# Mutating a nanobody against the staphylococcal lactose PTS EIIB domain

The target is the EIIB type-3 domain of the lactose-specific phosphotransferase system (PTS) EIICB component from Staphylococcus aureus. The site combines helical surfaces with neighbouring loops.

Target sequence: QTNVLVLCAGGGTSGLLANALNKAAEEYHVPVKAAAGGYGAHMDIMKEYQLIILAPQVASNYEDIKQDTDRLGIKLAKTQGAEYIKLTRDGQAALDFVQQQFEN

Starting nanobody: QLQLVETGGGLVKPGGSLRLSCVVSGFTVNTNYMAWVRQAPGKELEWVSSIFGSASFAYYEDSVKGRFTISTDNAKNTLYLQMSSLKPEDTAVYYCARIDFKGGPRIYWGQGTQVTVSS

Here is the predicted structure of the unmutated complex.
Amino acid sequence: QTNVLVLCAGGGTSGLLANALNKAAEEYHVPVKAAAGGYGAHMDIMKEYQLIILAPQVASNYEDIKQDTDRLGIKLAKTQGAEYIKLTRDGQAALDFVQQQFEN
Amino acid sequence: QLQLVETGGGLVKPGGSLRLSCVVSGFTVNTNYMAWVRQAPGKELEWVSSIFGSASFAYYEDSVKGRFTISTDNAKNTLYLQMSSLKPEDTAVYYCARIDFKGGPRIYWGQGTQVTVSS
């Protein structure tokens, strides 16, 4: 499975995107599994993931995290507020977003 | 033009092995959600295995875990299904599929290849 970690400031809204991804992945039989977490706690677990998605409230930390994700070979994406909301409501669009992060 | 072409099916005895291949064109196998789906006689489609990227990130239906391995070869733009310890209940037409979510979900299918497991 492709393990995706969604990070937010307090952990609340990252669950919405992770749930949307997991439901669509199960429905369409694609190998994606998402988890939610708070920014800061990610340092202990990020090695378990192939993609980290930053929710808008932590998107400003992109450059700091990128140093670690580049070193570990982990893909990193950030989201805008409107984009994030769309993805939390449309699991198919969320799976497309995940795919796009590995096209390079 | 997008194409998916399966080969490698055939008749095999229980306990035997086969490797299915799916050569794709019009897209890159490693950057797309890819699957093997089968249909046994008189049955609905069954999702056997799916992969995105490297083989380490694969899904398997419970009845094939430990016996089937999905993989890709990006240099040949080919998806594989290595089947071992084959059972009569594995008898089916096996389809290669690409699952695309851009603009809404679409599934692109190959023509299928017949696998028959019989004494």
């Amino acid at each position: 499975q492709t393990n995706v970690l969604v990070l937010c400031a307090g952990g609340g809204t990252s669950g919405l995107l992770a749930n949307a991804l997991n439901k669509a992945a199960e429905e369409y039989h694609v190998p994606v599994k998402a988890a939610a977490g708070g920014y800061g706690a990610h340092m202990d677990i990020m090695k378990e993931y192939q993609l980290i998605i930053l929710a808008p409230q932590v998107a400003s930390n992109y450059e700091d995290i990128k140093q670690d994700t580049d070193r570990l070979g982990i893909k990193l994406a950030k989201t805008q507020g409107a984009e994030y909301i769309k993805l939390t409501r449309d699991g198919q669009a969320a799976l497309d977003f995940v795919q796009q992060q590995f096209e390079n | 033009q997008l194409q998916l072409v399966e080969t490698g099916g055939g008749l095999v005895k229980p306990g035997g092995s086969l490797r299915l291949s799916c050569v794709v064109s019009g897209f890159t196998v490693n950057t797309n959600y890819m699957a093997w789906v089968r249909q046994a006689p008189g049955k609905e489609l069954e999702w056997v295995s799916s992969i995105f990227g490297s083989a380490s990130f694969a899904y398997y239906e419970d009845s094939v875990k430990g016996r089937f391995t999905i993989s890709t070869d990006n240099a040949k733009n080919t998806l594989y299904l290595q089947m071992s310890s084959l059972k009569p209940e594995d008898t089916a037409v096996y389809y290669c599929a690409r699952i695309d979510f851009k603009g809404g979900p679409r599934i692109y299918w190959g023509q299928g290849t017949q696998v028959t497991v019989s004494s």

Numbering is sequential along each chain, without an antibody scheme. All structures and binding outcomes here are computed predictions, not measurements. Each variant modifies the working design, meaning the best so far.

## F to G at position 57, P to L at position 105

Binder F57 in CDR2 rests against target Q1 and Q50, while binder P105 in CDR3 touches target Y28 and Q92. With both mutated, predicted affinity is higher, and this becomes the working design.

Glycine hardly reaches the target. Leucine still meets target Y28 and adds a backbone hydrogen bond to Q92. Replacing proline frees a backbone NH, which may help, but neither mutation is isolated.

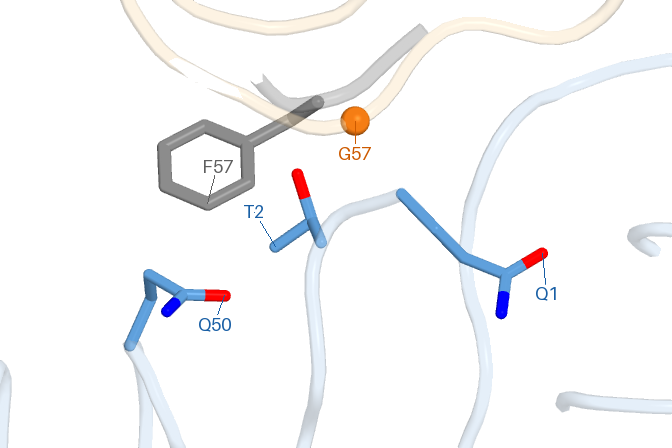
F to G at position 57 near target Q1, T2 and Q50, with the old side chain gray, the new residue orange and the target blue. Here and below, any dashes link polar atoms that lie close in one sampled model; the discussion ignores those that don't recur across predictions.

## F to L at position 52, A to T at position 55

Binder F52 contacts target T2, P31, Q99 and F102; binder A55 has no stable partner. Predicted binding is essentially unchanged, so the working design stays.

Leucine keeps only target F102, but binder Y33 picks up target P31 and binder S56 hydrogen-bonds to target T2, possibly compensating.

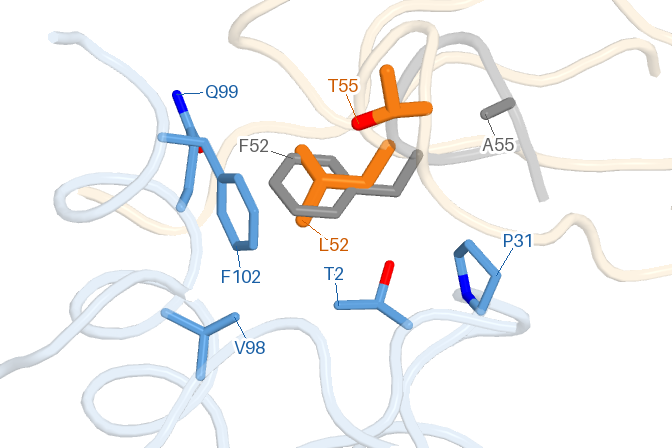
F to L at position 52 and A to T at position 55, with target T2, P31, V98, Q99 and F102.

## T to M at position 31, L to Q at position 105

Binder T31 makes a backbone hydrogen bond to target Q99, and binder L105 engages target Y28 and Q92. This variant ranks worse and is dropped.

Those contacts survive, but binder F52 stops packing against target T2 and P31, and binder K102 leaves target D96. Either mutation might be shifting the fit.

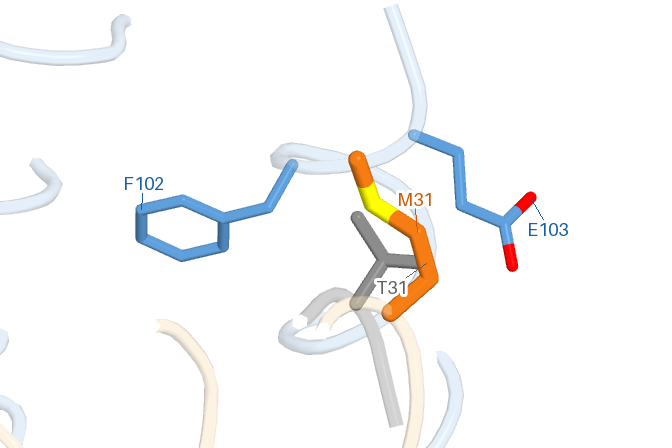
T to M at position 31, beside target F102 and E103.

## F to Q at position 52, F to M at position 101

Binder F52 lies against target T2, P31, Q99 and F102, while binder F101 sits among target Y28, V30, Q92, L95 and D96. The modelled interaction gets much weaker, and neither mutation stays.

No reliable arrangement of the complex emerges. Removing both rings plausibly costs hydrophobic packing, though their shares cannot be separated.

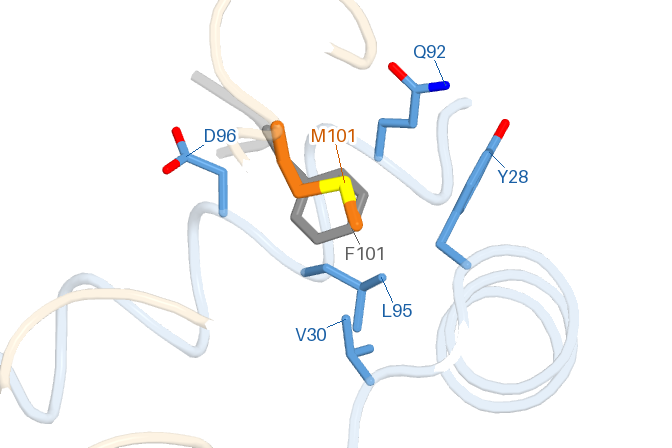
F to M at position 101, among target Y28, V30, Q92, L95 and D96.

## A to T at position 55

Binder A55, which lacks a persistent contact, now changes alone. The prediction comes out about level, and alanine remains.

Threonine finds no partner either. Its neighbours gain hydrogen bonds to target Q1 and T2, while binder K102 loses target D96. The result suggests that leucine at binder position 52 is also roughly neutral.

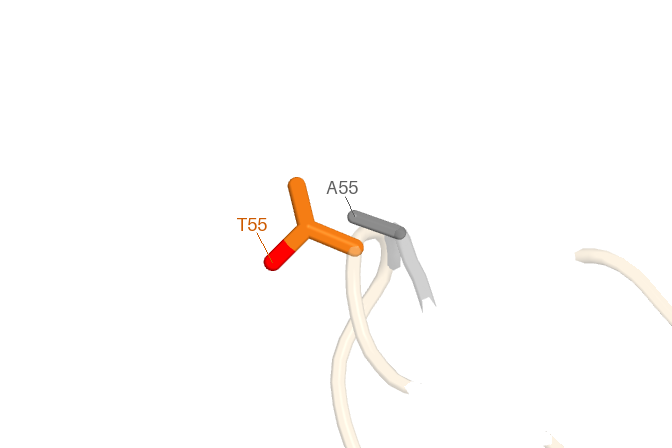
A to T at position 55, with no target residue close enough to draw.

## N to T at position 32

Binder N32 in CDR1 hydrogen-bonds to target Q99. Predicted binding is weaker with threonine, so asparagine stays.

Threonine only grazes that glutamine, probably because its hydroxyl cannot reach as far as the amide. New contacts elsewhere, with target Q1, T2 and H29, apparently do not compensate.

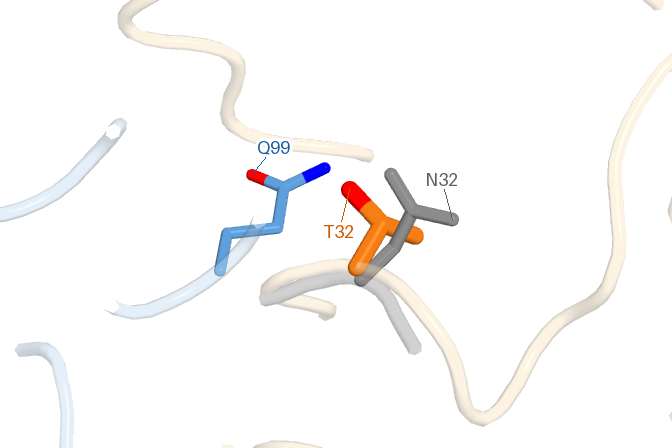
N to T at position 32, next to target Q99.

## A to H at position 58

Binder A58 only brushes target Q1 and P31. Histidine comes out ahead in the prediction and joins the working design.

Its backbone hydrogen-bonds to the backbone of target Q1. Binder S54 and A55 settle against target F102, the alanine also reaching target T2, although binder F52 and K102 lose some packing. The benefit may come from repositioning CDR2 more than from the imidazole ring.

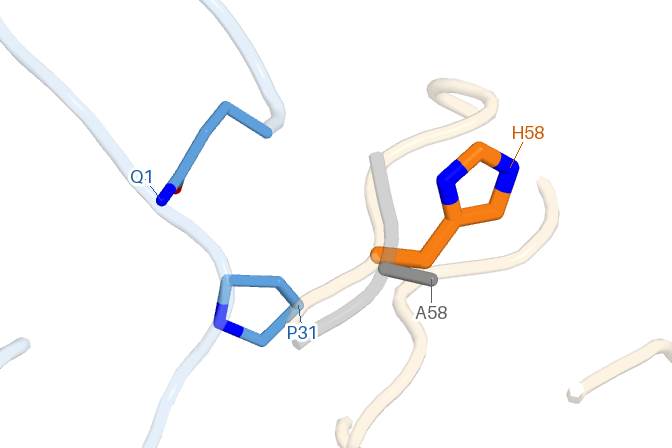
A to H at position 58, near target Q1 and P31.

## A to S at position 55, F to H at position 101

Binder A55 now touches target T2, Q50 and F102, and binder F101 retains its patch around target V30. Predicted affinity is far lower, and the variant is discarded.

Serine has no lasting contact. Histidine hydrogen-bonds to target Q92 but loses V30 and D96. A smaller, polar ring probably suits this largely hydrophobic patch poorly, though serine may contribute.

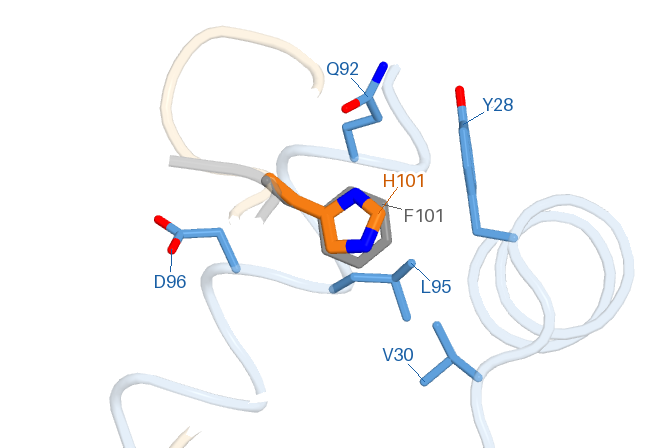
F to H at position 101, with target Y28, V30, Q92, L95 and D96.

## A to I at position 55, H to A at position 58

Binder A55 meets target T2, Q50 and F102, while binder H58 bonds to the backbone of target Q1. The pair comes out behind in the prediction and is not kept.

Isoleucine retains only target Q50, and the backbone bond from binder position 58 disappears. Undoing the helpful histidine is a plausible cause, but the extra bulk could also matter.

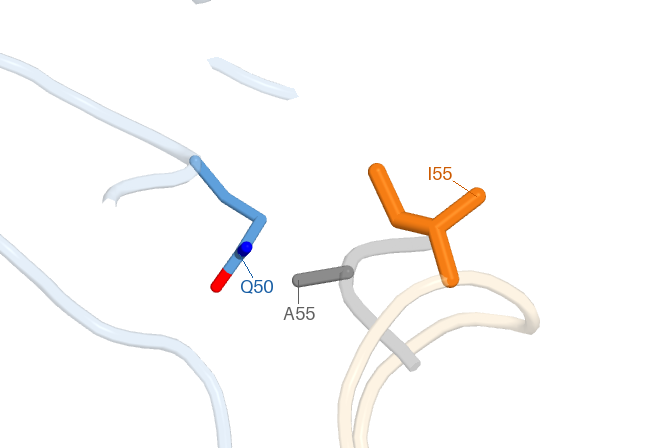
A to I at position 55 near target Q50, with the old binder overlaid on the new pose.

## T to H at position 31, G to N at position 57

Binder T31 contacts target Q99 and E103; binder G57 skims target Q1, T2 and P31. The modelled interaction gets weaker, leaving the working design unchanged.

Histidine preserves threonine's contacts. Asparagine touches target Q1 and hydrogen-bonds to T2, but binder S54 and A55 come away from target F102. Polar bonds may be a poor trade for that packing.

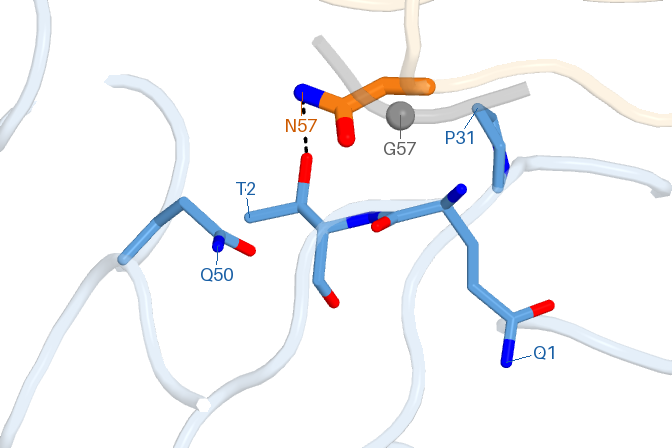
G to N at position 57, beside target Q1, T2, P31 and Q50.

## T to N at position 31, G to N at position 57

Again, binder T31 starts against target Q99 and E103, with binder G57 scarcely engaged. This combination ranks worse and is set aside.

Binder N31 keeps the backbone bond but loses target E103. Binder N57 bonds to target T2, and the same CDR2 packing is lost. The repetition points toward the shared mutation without isolating it.

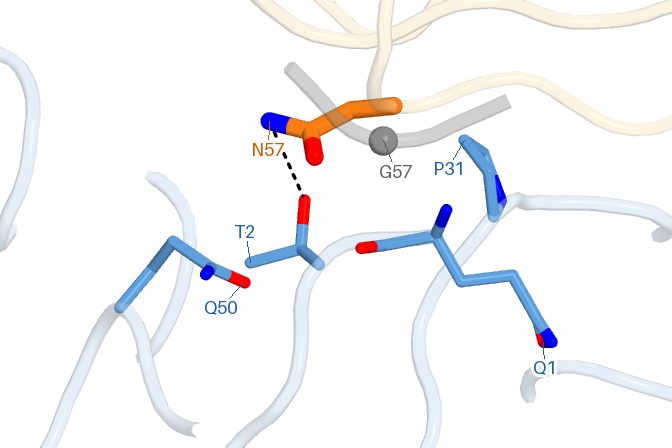
G to N at position 57, with target Q1, T2, P31 and Q50 nearby.

## F to Y at position 101

Binder F101 nestles among target Y28, V30, Q92, L95 and D96, and tyrosine adds just a hydroxyl. Predicted binding is much weaker, so phenylalanine stays.

The complex is too uncertain to read contacts from. The likeliest explanation is that the patch lacks either room or a bonding partner for the hydroxyl.

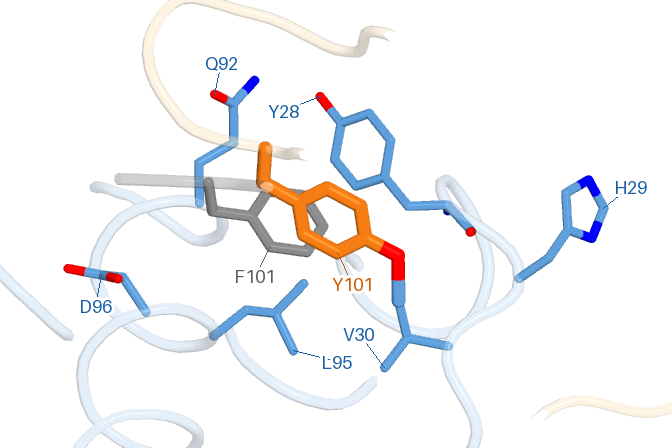
F to Y at position 101, among target Y28, H29, V30, Q92, L95 and D96.

## A to G at position 55, G to F at position 57

Binder A55 leans on target T2, Q50 and F102, while binder G57 lies loosely by target Q1, T2 and P31. The variant ranks better, and both mutations carry forward.

Glycine gives up alanine's contacts, and binder H58 loses its backbone bond. However, the restored phenylalanine now spreads across target N3, V4, P31, V32, Q50 and F102, a more hydrophobic setting than it has at the start. A flexible glycine nearby may let the ring settle there, though neither mutation is tested alone.

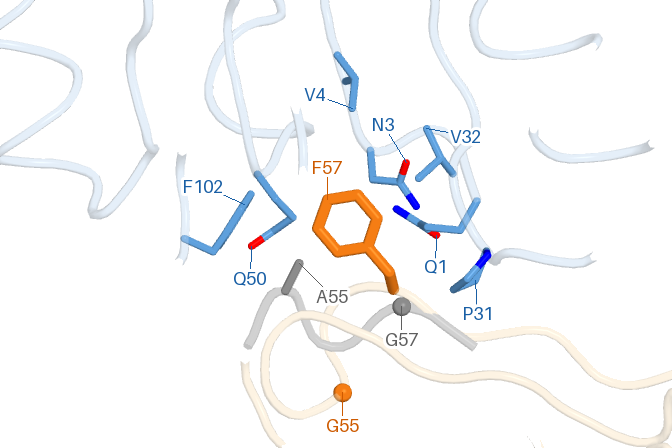
G to F at position 57 and A to G at position 55, with target N3, V4, P31, V32, Q50 and F102.

## G to T at position 55, K to S at position 102

Binder G55 has no regular partner, and binder K102 only just reaches target D96. Predicted affinity is lower, so neither mutation is adopted.

Serine remains marginal. Threonine hydrogen-bonds to target T2 and touches Q50 and F102, but binder F57 loses target N3 and V4. The branched side chain may keep the ring from seating fully.

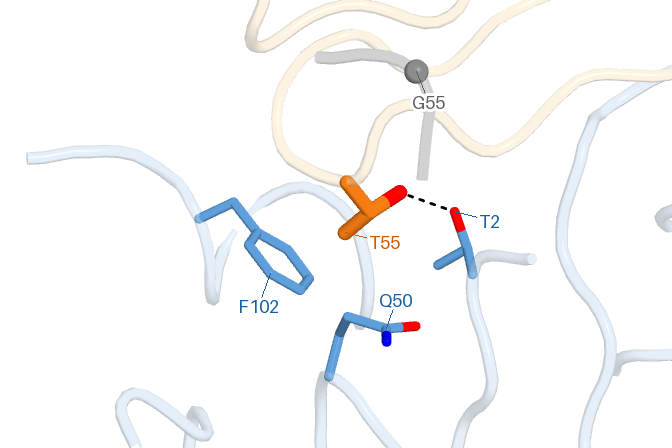
G to T at position 55 near target T2, Q50 and F102, with the old binder superposed on the new pose.

## The resulting design and what the target wants

The best design ranks far better than the start and has a confidently predicted interface. It carries A to G at position 55, A to H at position 58 and P to L at position 105, with phenylalanine back at position 57.

Final sequence: QLQLVETGGGLVKPGGSLRLSCVVSGFTVNTNYMAWVRQAPGKELEWVSSIFGSGSFHYYEDSVKGRFTISTDNAKNTLYLQMSSLKPEDTAVYYCARIDFKGGLRIYWGQGTQVTVSS

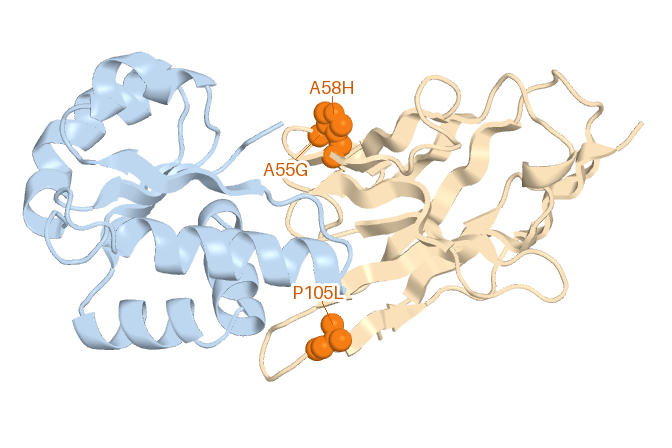
The final complex, with the target pale blue, the binder pale orange and side chains differing from the start as orange spheres.

The predictions favor aromatic packing on two patches: binder F101 against target Y28, V30 and L95, and binder F57 against target V4, P31, V32 and F102. Binder Y33, W47 and I99 also pack at the interface but are untested, while binder position 52 appears to tolerate leucine in the setting tried.

Around that core, they favor a binder with asparagine at 32 to hydrogen-bond with target Q99, and histidine at 58. Threonine at 31, glycine at 55 and leucine at 105 have support only from paired mutations.

Above all, the predictions argue against polar rings at binder position 101 and, more tentatively, against asparagine at 57 or bulk at 55 alongside binder F57. Added hydrogen bonds repeatedly fail to improve the ranking when hydrophobic packing is lost.